The target is a TF-B3 domain-containing protein from Salicaceae.

Target sequence: MEVLMEKKLSQTDIEYRLAFPTSSLRAFPMPEGETAVYFEATDTLENEWNFRLSIRGENDRYTKPVITGDWLQFVRDKGLKVGDKIFLTREEGVNGVRYSIRAERKIFKVWANVQ

Starting nanobody, numbered sequentially along the chain: QVQLQESGGGLVQAGGSLRLSCTTSGFTISDYALSWFRQAPGEEREFVGAIRGNGGRIDYADSVKGRFTISRDNAKNTFYLQMNSLKTEDTAVYYCAAVLYVFGPGRREDFYKYWGQGTQVTVSS

In silico complex, binder last:
């Protein structure tokens, strides 16, 4: 199991798109000419979310990687807010790579799962 | 330049079989989700089946499960739809589609970036 992202959500993450760490791009190799890839992630309730990871803006300028697709729907479904923590993890299995997403919220100085 | 081209459509009697081919160029097909969709006149395009990128997992619509088989030949940059026990309700234009994908998406047509032009399959009673 590999943790691709563990971060506290910013206002921009809640409102527009999820910023993705450049160091984790190696998990999403892109052939020449491709600047985005879709992947499915499963949440802790076994719901499936289809995310889009992209690395290029509309003017062919490289930007920081971002996740879109179902991301804002995930934010609304889980009621996520600024300061919540998100985890994106990857596993390699016999049927290929699997992705999981979950969130935590700090309650009384203890991190608790957001279902 | 990514390109997809379907072939193998035609007229067949109910109960018969056809094999569709989708020849691809401009990408390594093992890195892509590959799918078949179909559209009958006046209807929305519907999912038929998909083979996922590097995992090879295959997903089928319930209406074709057990009758249709998807396969691929990476050396020929081609993937196939073998259609058996055809029914008149299988009459449609069949499209192949591709998108760069690590795992899933399978069923959602709005995720697919590249599309063939379609091939007509007509099943007569």
């Amino acid at each position: 199991m590999e943790v691709l992202m563990e971060k506290k959500l910013s206002q921009t993450d809640i409102e527009y798109r999820l910023a993705f760490p450049t160091s984790s791009l190696r998990a999403f190799p892109m052939p020449e000419g491709e600047t985005a890839v879709y992947f499915e992630a499963t949440d802790t309730l076994e719901n499936e979310w289809n995310f889009r990871l992209s690395i290029r803006g509309e003017n062919d300028r490289y930007t920081k990687p971002v996740i879109t697709g179902d991301w804002l729907q995930f934010v609304r479904d889980k009621g996520l807010k600024v300061g919540d923590k998100i985890f994106l993890t990857r596993e390699e299995g016999v049927n290929g790579v699997r992705y999981s997403i979950r969130a935590e919220r700090k309650i009384f100085k203890v991190w608790a799962n957001v279902q | 330049q990514v390109q997809l081209q379907e072939s193998g459509g035609g007229l067949v009697q109910a109960g018969g079989s056809l094999r569709l081919s989708c020849t691809t160029s401009g990408f390594t097909i093992s890195d892509y989700a590959l799918s078949w969709f179909r559209q009958a006149p006046g209807e929305e395009r519907e999912f038929v089946g998909a083979i996922r990128g590097n995992g090879g997992r295959i997903d089928y619509a319930d209406s074709v499960k057990g009758r249709f088989t998807i396969s691929r030949d990476n050396a020929k940059n081609t993937f196939y739809l073998q259609m058996n026990s055809l029914k008149t309700e299988d009459t449609a234009v069949y499209y192949c589609a591709a998108v760069l994908y690590v795992f899933g998406p399978g069923r959602r047509e709005d995720f697919y970036k590249y599309w063939g032009q379609g091939t007509q399959v007509t099943v007569s009673s």

All structures and binding outcomes here are computed predictions, and none has been measured.

Y101F — predicted call: worse than the starting design. Tyr101, in the binder's CDR3, rests against target Tyr38 and Phe39, and with phenylalanine there the complex has no reliable pose. The replacement removes only a hydroxyl, which suggests that this polar group matters, although it shows no hydrogen bond to the target in the starting model.

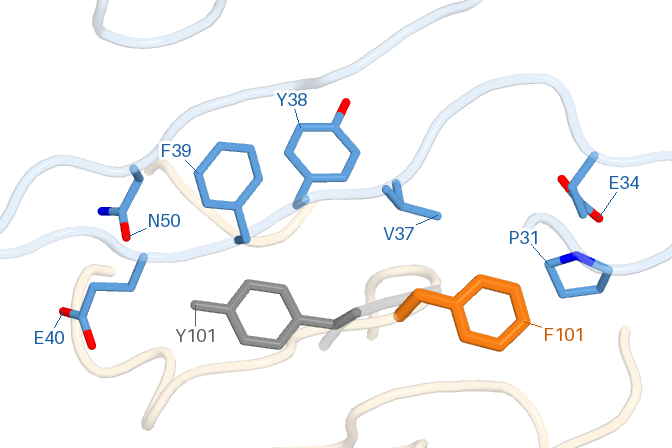
Y101F near target Tyr38, Phe39 and Asn50, with the old side chain in gray, the new one in orange and target residues in blue. Each close-up shows one of several predicted models, with close polar atoms joined by dashes; the discussion ignores those that don't recur across predictions.

Consider Y32D+G55P+F111Y. Relative to the current lead, still the starting design, predicted affinity is lowered. Binder Tyr32 in CDR1 hydrogen-bonds to target Glu34, Gly55 in CDR2 has no stable contact, and Phe111 in CDR3 lies against target Tyr38 and Asn50. This candidate cannot be placed with confidence. An aspartate facing Glu34 could be repelled, but the blame cannot be divided among the replacements.

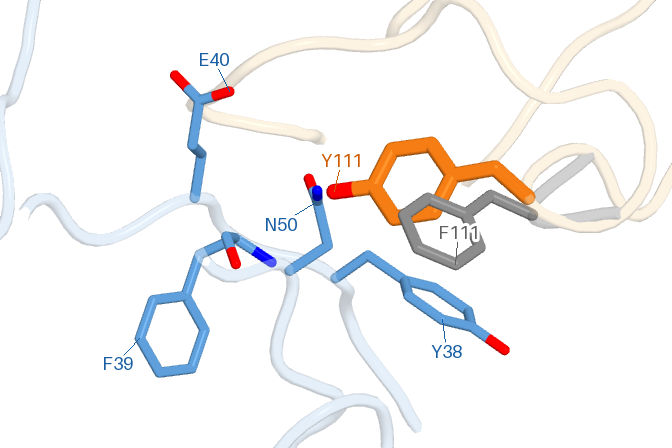
F111Y overlaid on the earlier design's pose, beside target Tyr38 and Asn50.

Should the binder carry Y32T+P105Y+F111Y, its affinity is expected to fall. Pro105 in CDR3 has no steady contact to lose, but the binder's Tyr32 and Phe111 are disturbed again, and no dependable pose emerges. Threonine may be too short to reach target Glu34 as tyrosine does, though either new tyrosine could also be responsible.

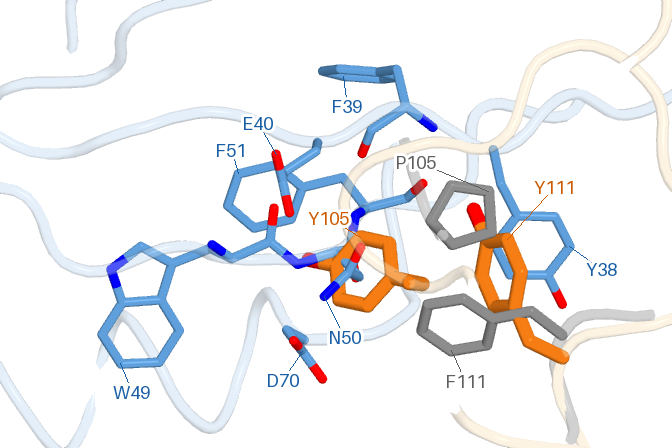
F111Y and P105Y overlaid on the earlier pose, with target Tyr38, Asn50 and Asp70.

F103I appears detrimental to predicted binding. Binder Phe103 makes a backbone-to-backbone hydrogen bond with target Glu40 and leans on target Val97 and Arg98. With isoleucine, the placement becomes uncertain. Hydrophobicity alone seems insufficient here, and a side chain that branches right next to the backbone may fit poorly.

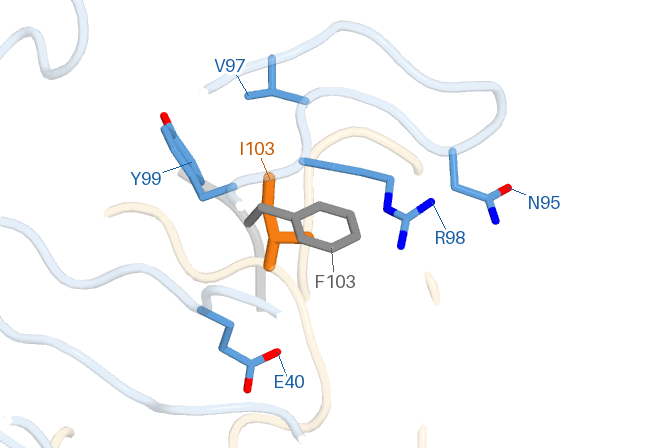
F103I beside target Glu40, Val97 and Arg98.

Y114A, when placed in the current lead, shifts modelled binding unfavorably. Tyr114, at the end of CDR3, both touches and hydrogen-bonds to Glu34 in a target loop. Alanine has neither the ring nor the hydroxyl, and the candidate finds no convincing pose, so that contact probably helps anchor the binder.

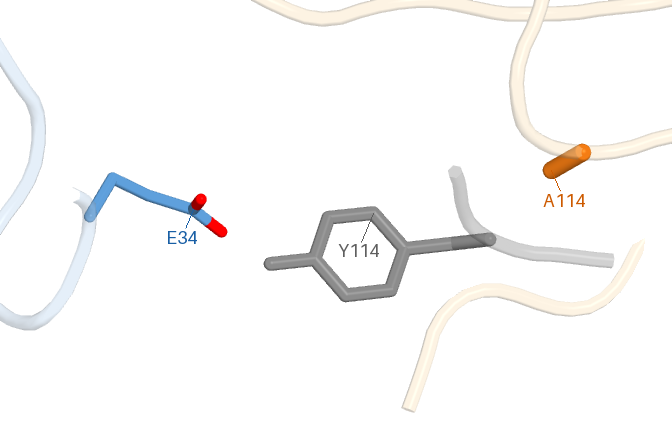
Y114A next to target Glu34.

Y32V+F111H — predicted call: worse. Valine cannot reproduce the hydrogen bond from binder Tyr32 to target Glu34, and histidine puts a smaller, more polar ring where Phe111 meets target Tyr38 and Asn50. Either could hurt, and there is no trustworthy pose to show what the new residues do.

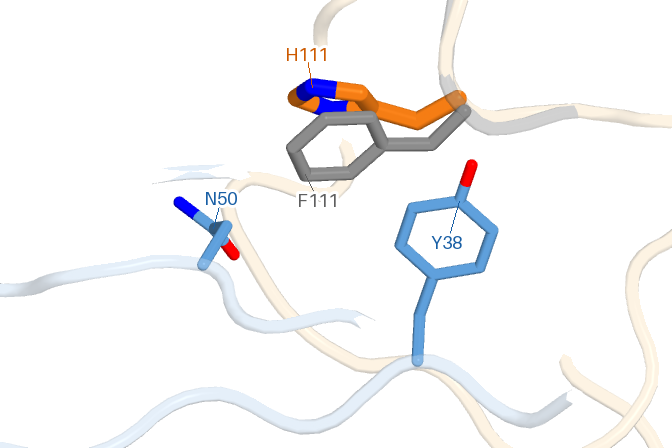
F111H overlaid on the earlier pose, near target Tyr38 and Asn50.

Consider L100Y+F111M. Computed affinity drops relative to the current lead. Binder Leu100 sits among target Met30, Pro31, Glu34 and Val37, with its backbone hydrogen-bonded to that of target Tyr38. The new complex is poorly defined. Tyrosine may crowd this spot, while methionine gives up the aromatic ring at binder position 111. The starting design stays in place.

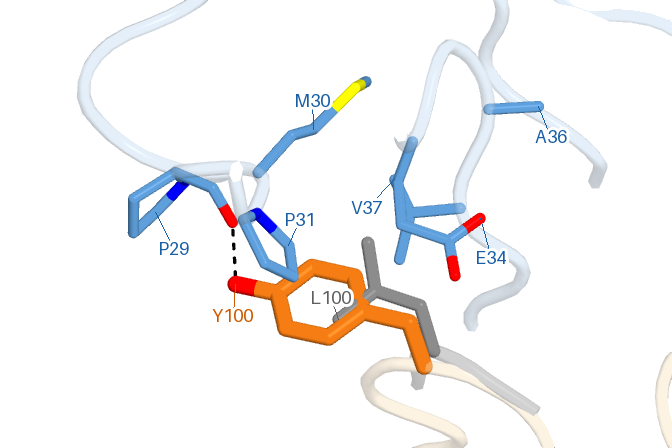
L100Y among target Met30, Pro31, Glu34 and Val37.

Should the binder carry P105V, its predicted affinity rises sharply. The proline has no lasting target contact and the valine only grazes target Asn50, so the contacts do not explain such a large gain. One possibility is that removing proline's backbone constraint lets CDR3 settle more comfortably. This candidate becomes the current lead.

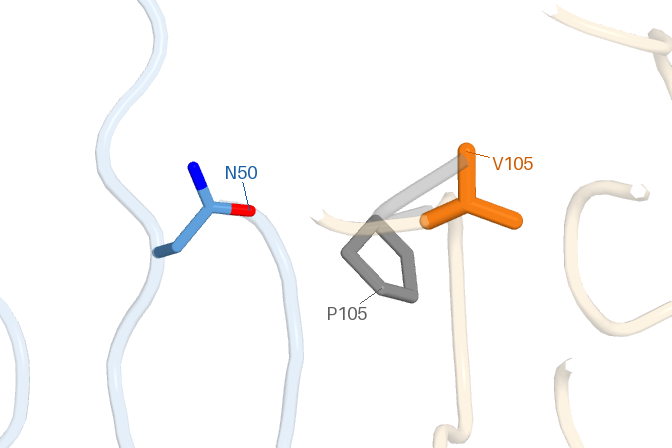
P105V near target Asn50.

L100A appears beneficial to modelled binding. Alanine gives up target Met30 but keeps Pro31, Glu34, Val37 and the backbone bond to Tyr38. Meanwhile, binder Asp31 and Tyr32 now reach target Pro31, and binder Val102 reaches target Pro29. The smaller side chain plausibly lets neighboring residues close in on this target loop. The replacement is carried forward.

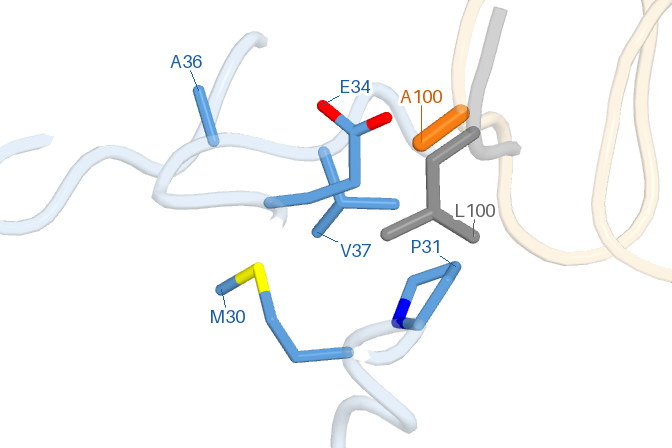
L100A with target Met30, Pro31, Glu34 and Val37.

V102A+V105N+F111Y, when placed in the current lead, shifts predicted binding strongly for the worse. Binder Val102 nestles against target Pro29, Val37 and Tyr99 and pairs its backbone with Tyr38, whereas the candidate has no reliable pose. Alanine would thin that hydrophobic contact. However, the helpful Val105 is also lost and Phe111 is altered, so no single cause is established.

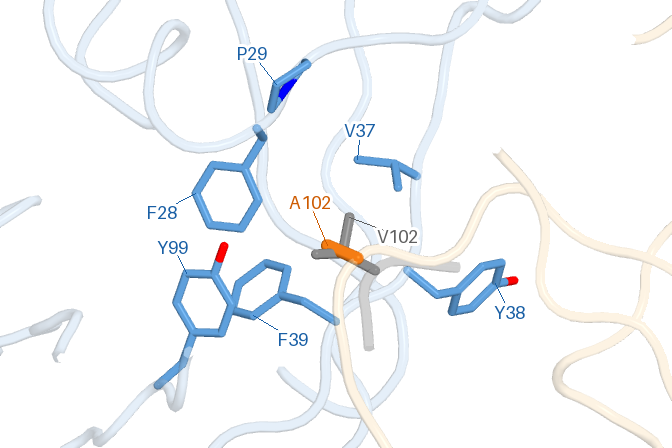
V102A among target Pro29, Val37, Tyr38 and Tyr99.

F103N+D110N — predicted call: better. In the current lead, binder Phe103 touches target Val97 and Tyr99. Asparagine keeps the Tyr99 contact, lies against target Glu40 and hydrogen-bonds to its backbone, a natural job for an amide beside a strand. Binder residue 110 only brushes target Tyr38 before and after. The visible change is thus at 103, but the gain belongs to the pair, and both are kept.

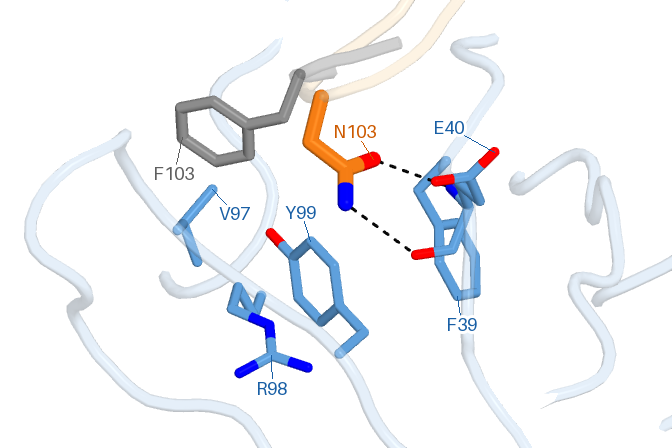
F103N beside target Glu40, Val97 and Tyr99.

Consider V99M+Y101S. Predicted affinity is about level with the current lead. Binder residue 99 touches target Tyr38 as either valine or methionine. Binder Tyr101 by now hydrogen-bonds to target Asn50 as well as contacting Tyr38 and Phe39. Serine keeps only Tyr38, but adds a hydrogen bond to its backbone. That bond, or the methionine, may offset the lost ring. The lead is unchanged.

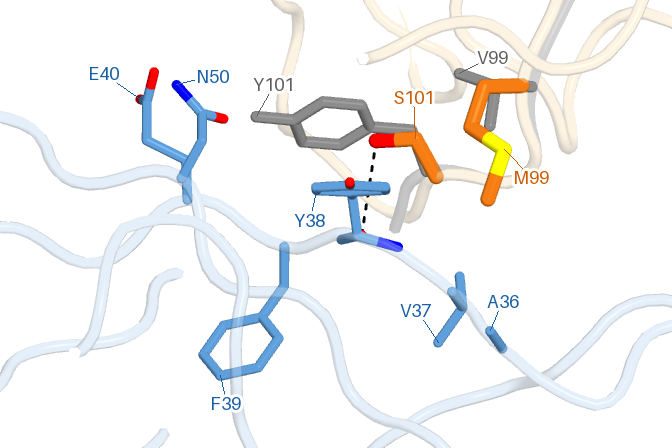
Y101S and V99M with target Ala36, Tyr38, Phe39 and Asn50.

Should the binder carry R57N+V99M+N110E, its affinity is expected to rise. Arg57 in CDR2 forms salt bridges with target Glu40 and Glu48, whereas asparagine has no steady contact. Binder Met99 extends to target Ala36 as well as Tyr38, and Glu110 still only skims Tyr38.

The neighbors shift too. Binder Tyr101, Val102 and Phe111 gain packing against target Asn50, Phe28 and Asp70, respectively. Binder Ala100 lets go of target Glu34, and Tyr101 and Val102 leave target Phe39. Better seating of CDR3 may outweigh the lost salt bridges, though no one replacement can take the credit. All three enter the current lead.

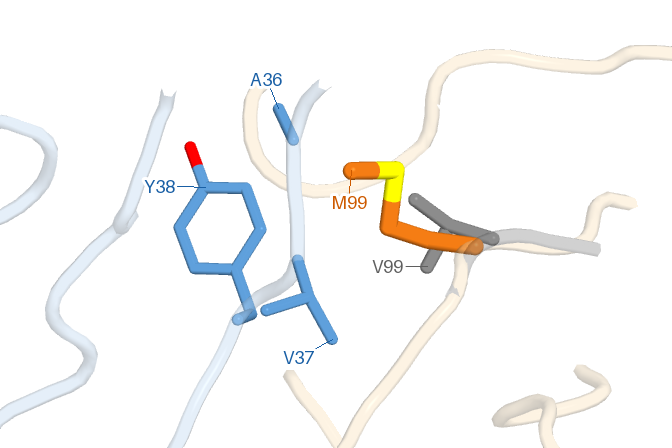
V99M beside target Ala36, Val37 and Tyr38.

R108Y appears detrimental to computed binding. Binder Arg108 forms a salt bridge with Asp70 on a target helix, and tyrosine makes no stable contact in its place. Because this replacement comes alone, it is good evidence that the charge pair contributes.

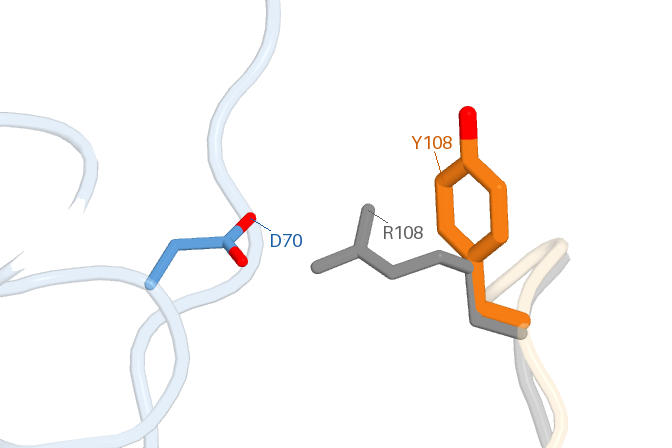
R108Y near target Asp70.

N103F+F111T, when placed in the current lead, shifts predicted binding unfavorably. Binder Phe103 makes a backbone-to-backbone bond with target Glu40 and adds contacts with Val97 and Arg98, but lacks asparagine's amide. Binder Thr111 retains target Tyr38 while losing Asn50 and Asp70. The cost could come from the missing amide, the missing ring at 111, or both.

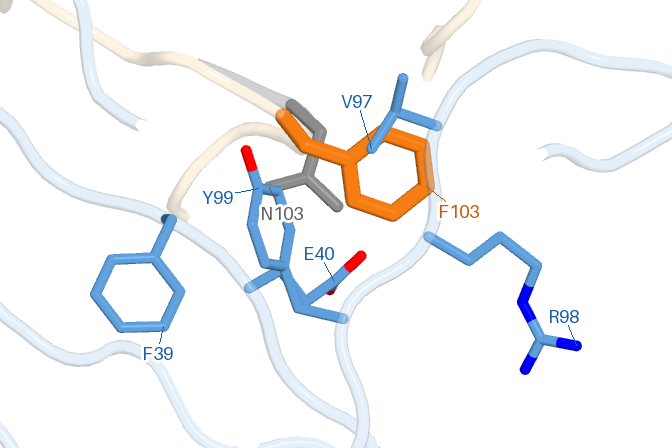
N103F with target Glu40, Val97, Arg98 and Tyr99.

A100Y — predicted call: worse. Tyrosine keeps alanine's contacts, touches target Glu34 and hydrogen-bonds to the backbone of target Pro29. Binder Asn103 and Glu110 also gain hydrogen bonds, to target Val97 and Tyr38 respectively. Yet binder Asp31 and Tyr32 lose target Pro31, the contacts that arrived with L100A. Bulk at 100 seems to hold CDR1 away from the target loop, at a price the extra bonds do not cover.

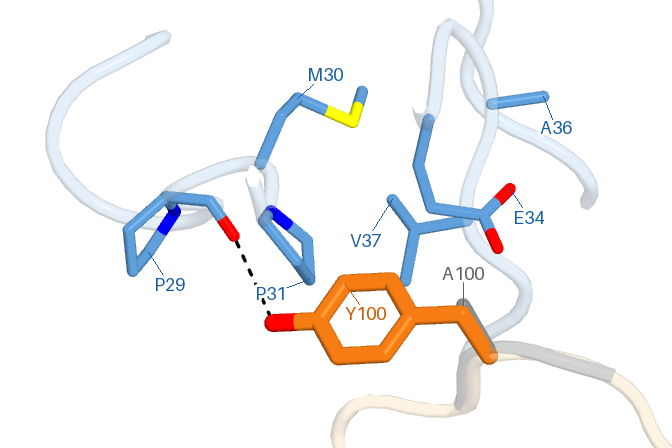
A100Y among target Pro29, Pro31, Glu34 and Val37.

Consider G104R+R108L. Relative to the current lead, expected affinity is greatly lowered. Binder Gly104 only just touches target Glu40, Arg108 pairs with target Asp70, and with both replaced the binder has no dependable placement. Leucine cannot form the salt bridge, and arginine at 104 may crowd or stiffen the loop, though its share is not isolated.

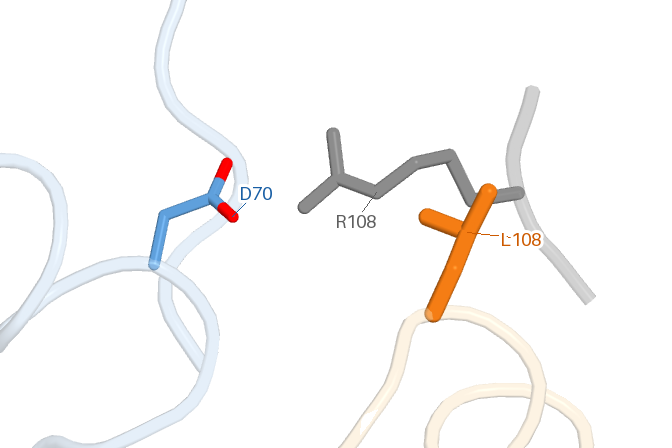
R108L overlaid on the earlier pose, next to target Asp70.

Should the binder carry N103Y, its affinity is predicted to fall. Like phenylalanine, tyrosine bonds backbone to backbone with target Glu40 and spreads over Glu40, Val97, Arg98 and Tyr99. It touches more of the target than asparagine does and still fares worse. With nothing else replaced, this suggests that a compact amide suits the Glu40 backbone better than a ring does.

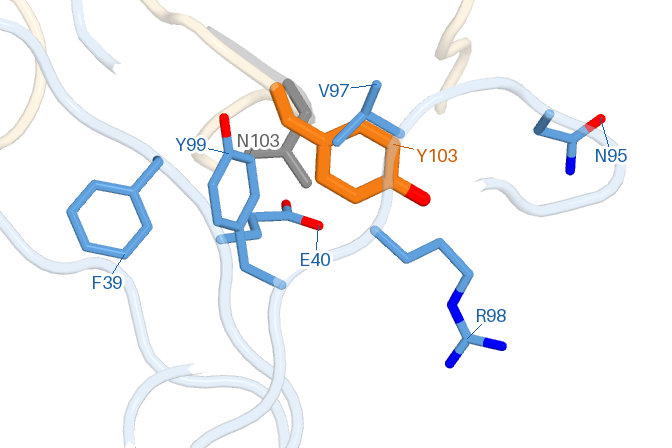
N103Y beside target Glu40, Val97, Arg98 and Tyr99.

The best design overall is the lead produced by R57N+V99M+N110E. It differs from the starting nanobody by R57N+V99M+L100A+F103N+P105V+D110E, has a confidently modelled interface, and is predicted to bind far better.

Final sequence: QVQLQESGGGLVQAGGSLRLSCTTSGFTISDYALSWFRQAPGEEREFVGAIRGNGGNIDYADSVKGRFTISRDNAKNTFYLQMNSLKTEDTAVYYCAAMAYVNGVGRREEFYKYWGQGTQVTVSS

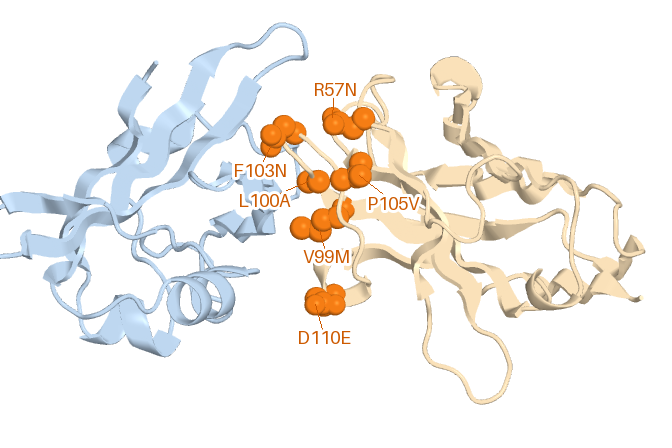
The whole final complex, with the target in pale blue, the binder in pale orange and side chains that differ from the start as orange spheres.

The predictions favor a binder whose CDR3 runs along the target strand from Ala36 to Glu40, with binder positions 100 and 102 bonded to the backbone of target Tyr38. Along that stretch they prefer a small alanine at 100, a hydroxyl-bearing residue at 101 and asparagine at 103, with valine in place of proline at 105. Binder Met99, Val102 and Phe111 supply hydrophobic packing, although those positions are only ever changed alongside others. Around this core, the favored design keeps binder Arg108 paired with target Asp70, and surrounds target Glu34 with hydrogen bonds from binder Tyr32 and Tyr114 and a salt bridge from Lys113.

On the binder, the predictions argue against bulk at 100, isoleucine or aromatic rings at 103, and giving up Arg108 or Tyr114. Every combination that replaces Tyr32 or Phe111 also fares worse. Added contacts are not enough on their own, especially when they come at the cost of CDR1's hold on target Pro31.